# Substitutions in a minibinder designed against a protein tyrosine phosphatase

The starting design was a helical minibinder of 70 residues, modelled on the surface of a protein tyrosine phosphatase from Euteleostomi.

Target sequence: MLQLCKITDALLIGNARSACSDELIGREGVTLCVNVSKQQPFPSARVGTLRVPVYDDPNENLYKYFDRCADAVQDEAGRGGRTVVYCKNGRSRSATVCVAYLMKHRSLSLTDAFQEGGTVVQ

Starting binder sequence: MKIDAEEILEEILSMKDGKEIYKYLKEIEEENDDKIFKSIAKLMDNEGLPKKKMVQIFGVIQLVLYEDDD

Folding the sequences together gives this model.
């Protein structure tokens, strides 16, 4: 089942298969794709793109991208856009980026961000 | 049966990087369920850890629970 899960009005999370559905991207009004992977594709739709080229492993430098990703999501929301953050399965790398955003720009505790970003997908 | 969440967090905080944390969490994974990891999140909030540190630890926990290949 292809699905993009709502984190906020301006932020969605999903897996790569869902984020690469041009129909779903268009229907949800996505304007920016934040792709947290080395090898997963972008959709063919004409949307903004940001690649965070990391594997899903414990020593990857994902933390170096937290501020950049969180700020990109917030800037896009500020101009009226909508972002999807995704990785291959939508449960590890993308969830972590969403939590970083929620804690930085929505002032959520880790516990509350965990419920919105970490366990909502799937 | 059980290492409690406070003991686990103390071990995690003594470790130097995500690789050590990952190795430790994988060693105890079969003896604990994912309810313990939610308890760790609450403890990190209560301790007032730096947000970047909390997100890093959360990322390793998500990797342990939901690791995928690219």
């Amino acid at each position: 089942m292809l699905q993009l899960c709502k984190i906020t009005d301006a932020l969605l999370i999903g897996n790569a298969r869902s984020a690469c559905s041009d129909e779903l991207i268009g229907r949800e009004g996505v304007t920016l794709c934040v792709n947290v992977s080395k090898q997963q594709p972008f959709p063919s739709a004409r949307v903004g793109t940001l690649r965070v080229p990391v594997y899903d492993d414990p020593n990857e430098n994902l933390y170096k991208y937290f501020d950049r990703c969180a700020d990109a999501v917030q800037d896009e929301a500020g101009r009226g856009g909508r972002t999807v953050v995704y990785c291959k399965n939508g449960r590890s790398r993308s969830a972590t980026v969403c939590v970083a955003y929620l804690m930085k720009h929505r002032s959520l505790s880790l516990t509350d961000a965990f419920q919105e970003g970490g366990t909502v997908v799937q | 049966m059980k290492i409690d969440a406070e003991e686990i967090l103390e071990e995690i905080l003594s470790m130097k990087d995500g690789k050590e944390i990952y190795k430790y969490l994988k060693e105890i994974e079969e003896e604990n369920d994912d309810k313990i990891f939610k308890s760790i999140a609450k403890l990190m909030d209560n301790e007032g850890l730096p947000k970047k540190k909390m997100v890093q630890i959360f990322g390793v926990i998500q990797l342990v629970l939901y690791e995928d290949d690219d």

Binder helices 3 and 4 lay across a largely nonpolar patch formed by target F66, V99, A100, M103, L110 and F114, with binder D45 hydrogen-bonded to target L110 and T111. Helix 2 met the target loop at P58 and N59, and the acidic tail reached target K88, N89 and R93.

All structures and effects were computed, not measured, with each effect obtained by comparing scores for predicted interfaces. Each mutant was built from and compared with the working design, the best up to that point.

## 1. A41→L

A41→L left predicted affinity essentially unchanged and was not kept. In helix 3, both alanine and leucine packed against target L110 and F114, so the larger side chain found no new partner.

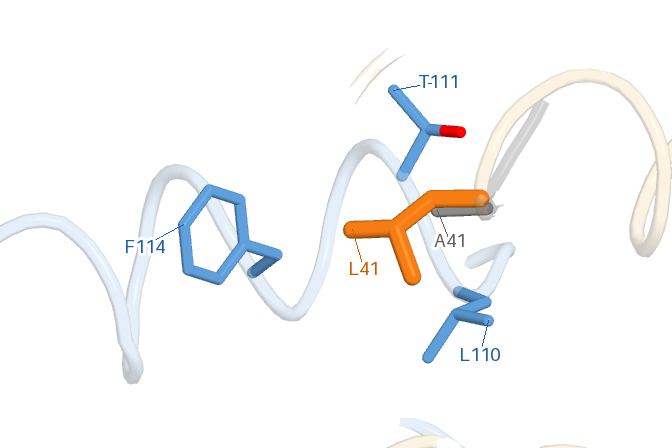
Binder A41→L beside target L110, T111 and F114, with the old side chain gray, the new one orange and target residues blue. Each close-up shows one of several predicted models, with close polar atoms joined by dashes; some don't hold up in repeat predictions, and the text doesn't count them.

## 2. V55→L

V55→L scored about level with the working design and was set aside. The valine, in helix 4, touched target F66 and A100, while leucine also reached Y63, V99 and M103. Wider contact did not by itself bring a predicted gain.

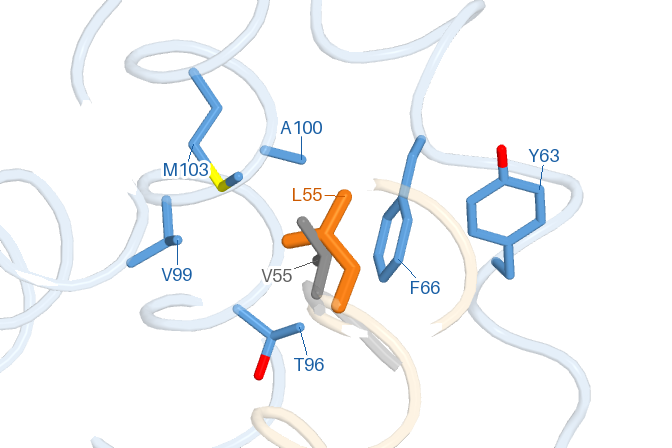
Binder V55→L among target Y63, F66, V99, A100 and M103.

## 3. K38→T, V55→I, F58→P and D68→S

Together, K38→T, V55→I, F58→P and D68→S were predicted to weaken binding greatly and were discarded. The mutant could not be placed reliably on the target, so its contacts were unknown. Binder F58 had rested on target T96, V99, L110 and F114, and proline both removes that ring and tends to disrupt a helix. It was a plausible cause, although serine also removed the charge that paired binder D68 with target R93.

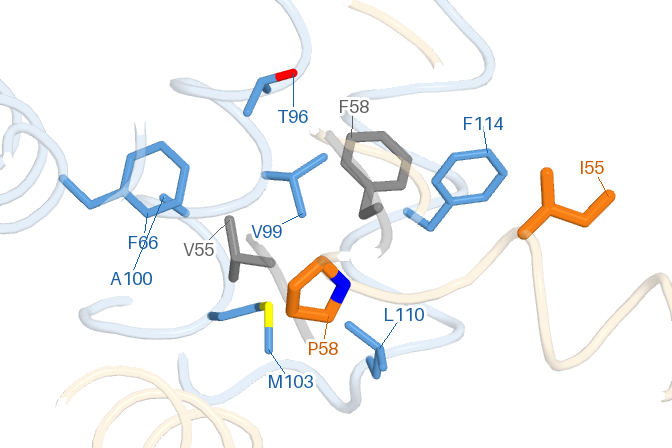
Binder F58→P and V55→I with target F66, T96, V99, L110 and F114.

## 4. Q62→M, L63→M and E67→P

The mutant with Q62→M, L63→M and E67→P was expected to enhance affinity and became the working design. In helix 4, M62 stayed against target S92 but lacked glutamine's hydrogen bond to the R91 backbone, and M63 kept leucine's contacts with target D56, D57 and P58. Tail position 67 hardly met the target in either form. Removing its charge near target D56, or stiffening the tail, may have helped, but no substitution was isolated.

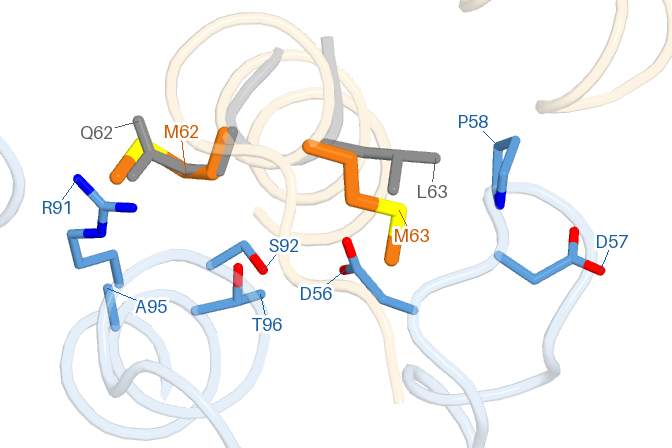
Binder Q62→M and L63→M near target D56, D57, P58, R91 and S92.

## 5. V55→L

In this background, V55→L was predicted to strengthen binding and was carried forward. Both side chains packed on target F66, A100 and M103, so the contacts did not explain the gain. Leucine may have fitted the patch more closely, but mutant 2 showed that any advantage depended on the surrounding sequence.

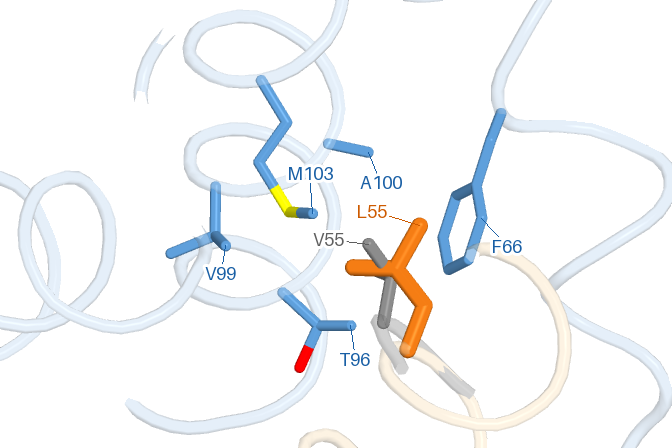
Binder V55→L facing target F66, V99, A100 and M103.

## 6. A41→M and K52→M

Predicted affinity increased with A41→M and K52→M, and both were retained. Binder A41 had by then touched only target L110, whereas methionine also reached F114. In helix 4, M52 added target F66 to lysine's contact with Y63. Flexible nonpolar side chains probably suited these aromatic neighbours, though their separate contributions were unresolved.

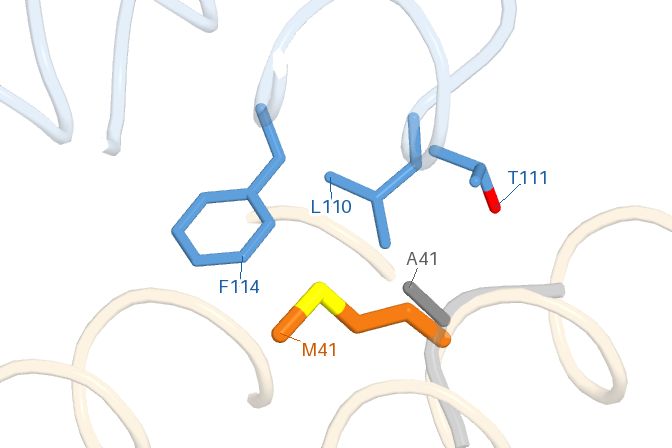
Binder A41→M next to target L110, T111 and F114.

## 7. K19→Q, K51→M and D69→N

Combining K19→Q, K51→M and D69→N made little difference to the score, and the working design stood. Position 19 in helix 2 kept its backbone hydrogen bond to target N59. Binder M51 extended from target M103 to K104, while position 69 remained at the fringe, near target K88.

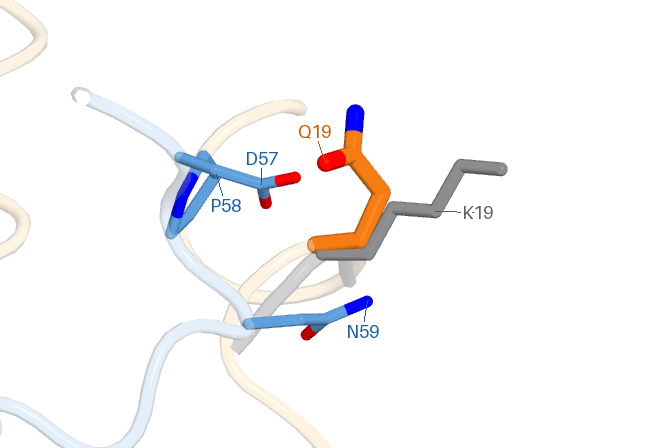
Binder K19→Q alongside target D57, P58 and N59.

## 8. G18→N, K19→Q, L43→A and D69→N

The mutant carrying G18→N, K19→Q, L43→A and D69→N was superior by the score and replaced the working design. Binder G18 had made a backbone hydrogen bond to target N59. Asparagine instead packed on target P58 and bonded to its backbone, while the Q19 side chain bonded to N59. Position 43 had no consistent target contact, and N69 stayed peripheral. Because K19→Q and D69→N had brought no gain in mutant 7, N18 was a likely contributor, perhaps acting with Q19.

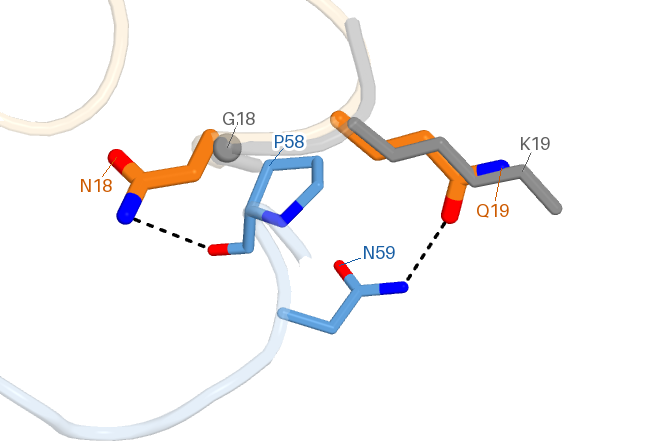
Binder G18→N and K19→Q at target P58 and N59.

## 9. N18→Q, Y22→V and P67→E

N18→Q, Y22→V and P67→E were expected to reduce affinity sharply and were rejected. Binder Q18 bonded to the backbone of target P58 and E60 but no longer packed on P58. V22 still touched that proline, though without an aromatic ring to lay against it. With glutamate restored at 67, binder Y66 lost target R91 and binder D68 lost its bond to the N89 backbone, while gaining a salt bridge to R91. Either the helix 2 changes or the altered tail could have been responsible.

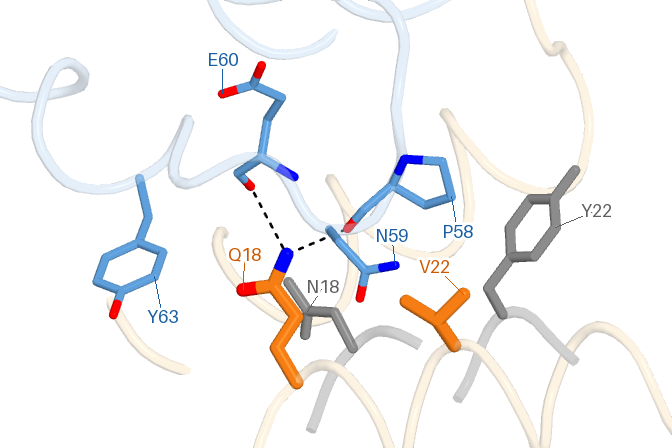
Binder N18→Q and Y22→V near target P58, N59, E60 and Y63.

## 10. D17→T, S39→G and M54→A

Predicted affinity held steady with D17→T, S39→G and M54→A, and none was adopted. Binder positions 17 and 39 made no lasting contact with the target. In helix 4, alanine gave up most of M54's packing on target L110, suggesting that this contact was secondary.

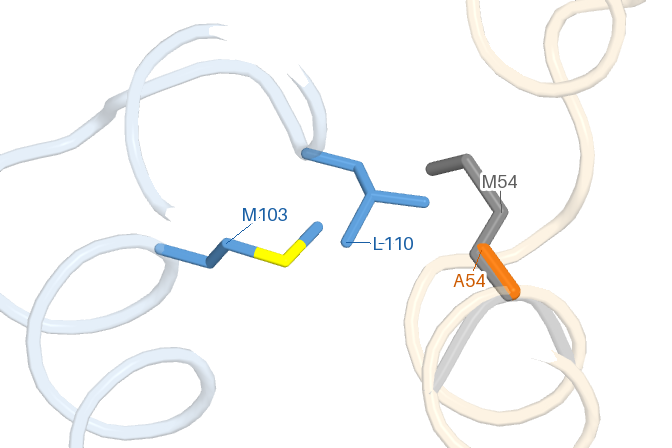
Binder M54→A beside target M103 and L110.

## 11. D45→E, L55→I and M62→E

With D45→E, L55→I and M62→E, predicted affinity decreased steeply, and the mutant was dropped. Binder D45 had accepted hydrogen bonds from the backbone of target L110 and T111, as aspartate often does at the start of a helix. The longer glutamate bonded to the S109 and T111 side chains and the L110 backbone but lost the T111 backbone. Binder I55 lost target V99, and E62 lost the F114 contact that M62 had acquired. Poorer bonding geometry and thinner nonpolar packing may both have counted.

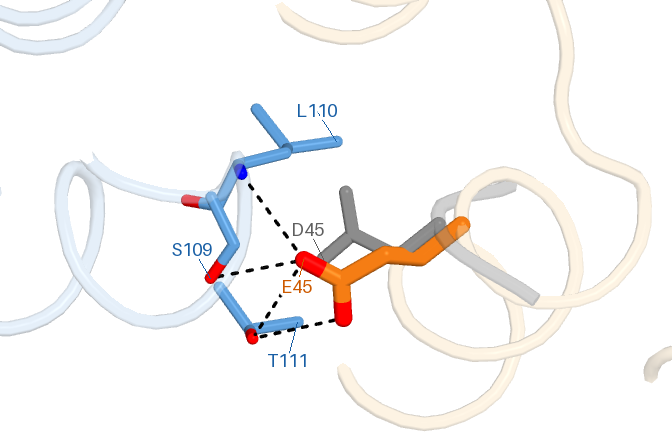
Binder D45→E at target S109, L110 and T111.

## 12. K51→M

K51→M alone had no appreciable effect on predicted binding and was not kept. As in mutant 7, this helix 4 methionine added target K104 to the existing M103 contact. Lysine's aliphatic stem apparently served equally well.

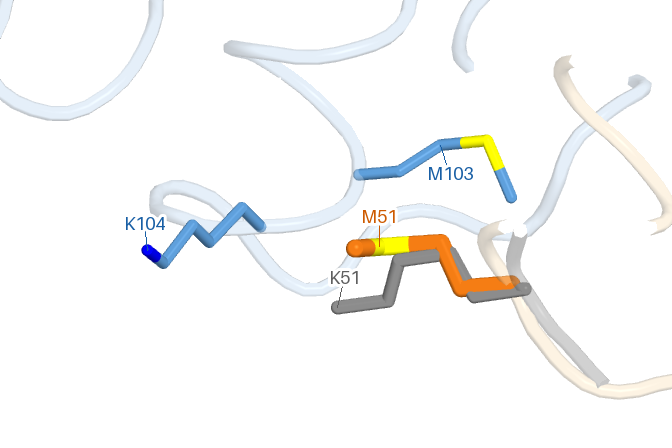
Binder K51→M against target M103 and K104.

## 13. M52→E, G59→A and Y66→F

The mutant with M52→E, G59→A and Y66→F was comparable by the score, leaving the working design in place. Binder E52 lost methionine's packing on target F66, and A59 only grazed target L62 and T96. The phenylalanine at binder position 66 packed on target R91 as tyrosine had. Unless opposing effects cancelled, neither M52 nor the tyrosine hydroxyl was essential.

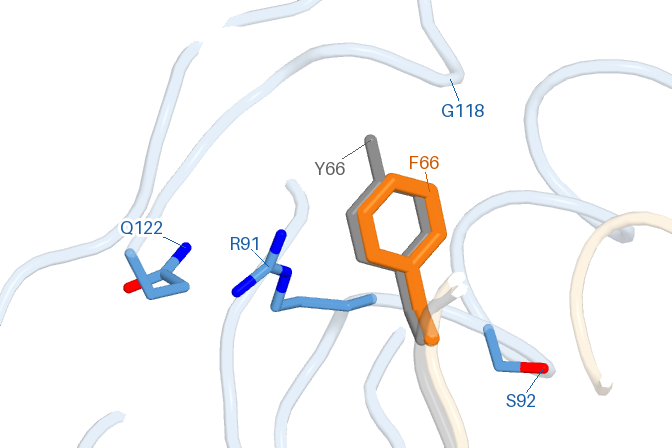
Binder Y66→F near target R91, S92, G118 and Q122.

## 14. V60→L

V60→L was predicted to leave binding much the same and was not carried forward. Leucine reached from helix 4 to target P58, which valine did not consistently touch, while binder K38 lost target F114. Binder N18, Y22 and M63 already surrounded P58, so another neighbour may have added little.

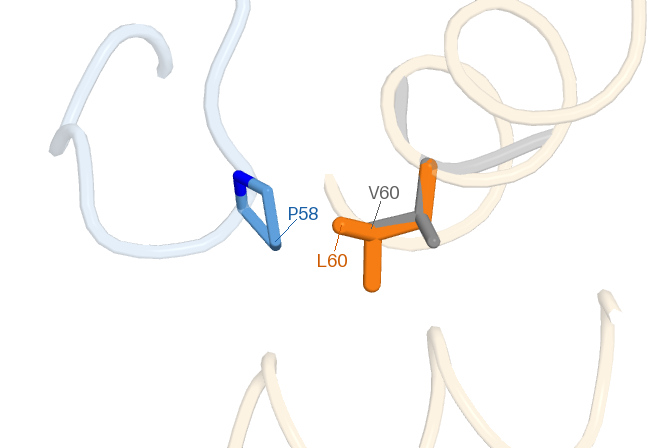
Binder V60→L next to target P58.

## 15. M41→D and D70→S

M41→D with D70→S was inferior by the score, and both were discarded. Binder D41 kept target L110 but lost F114, and placed a charge against a nonpolar surface. At the end of the tail, S70 lost aspartate's salt bridge to target R93 and most of its contact with K88. Either change could have accounted for the decline.

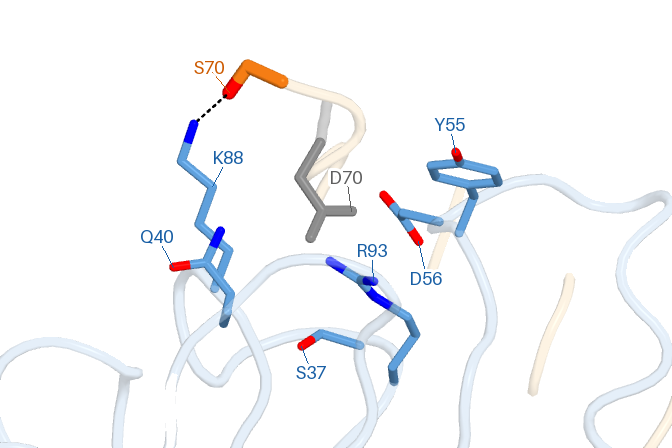
Binder D70→S with target S37, Q40, Y55, D56, K88 and R93.

## 16. Q19→L, D45→T and L55→Y

The combination of Q19→L, D45→T and L55→Y was predicted to weaken binding severely and was not retained. Binder L19 lost the hydrogen bond to target N59, and T45 lost all of aspartate's bonds to L110 and T111. Binder Y55 still met target F66, A100 and M103 but not V99. Its bulk may have displaced binder K51 and M52, which both lost packing contacts.

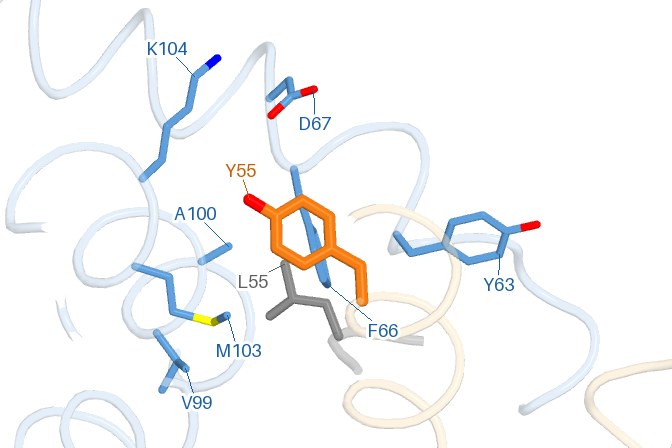
Binder L55→Y among target Y63, F66, V99, A100 and M103.

## Final design

Mutant 8 was the best design overall and was far superior to the start by the score, with a confidently predicted interface. It carried G18→N, K19→Q, A41→M, L43→A, K52→M, V55→L, Q62→M, L63→M, E67→P and D69→N.

Final binder sequence: MKIDAEEILEEILSMKDNQEIYKYLKEIEEENDDKIFKSIMKAMDNEGLPKMKMLQIFGVIMMVLYPDND

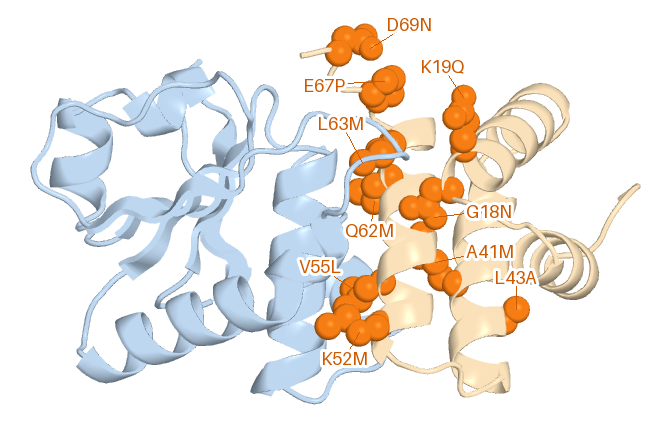
The final complex, with the target pale blue, the binder pale orange and side chains that differ from the start as orange spheres.

## What the predictions favored

The predictions favored nonpolar side chains over the target patch from F66 to F114: phenylalanine at binder position 58, leucine at 55, and methionine at 41 and 62. Around this core they favored specific polar partners, namely binder D45 at the backbone of target L110 and T111, binder N18 and Q19 at target P58 and N59, and binder D68 and D70 at target R93. The best design also laid Y22 and M63 against target P58 and had proline at 67. Binder positions 51, 52, 54 and 60 appeared more tolerant, and added contacts at 51 or 60 brought no predicted benefit.

The changes to avoid, by these predictions, were proline at binder position 58, acids at 41 or 62, isoleucine or tyrosine at 55, a small side chain at 22, and replacement of the aspartates at 45, 68 or 70. Each occurred only alongside other substitutions, so these individual cautions remain inferences.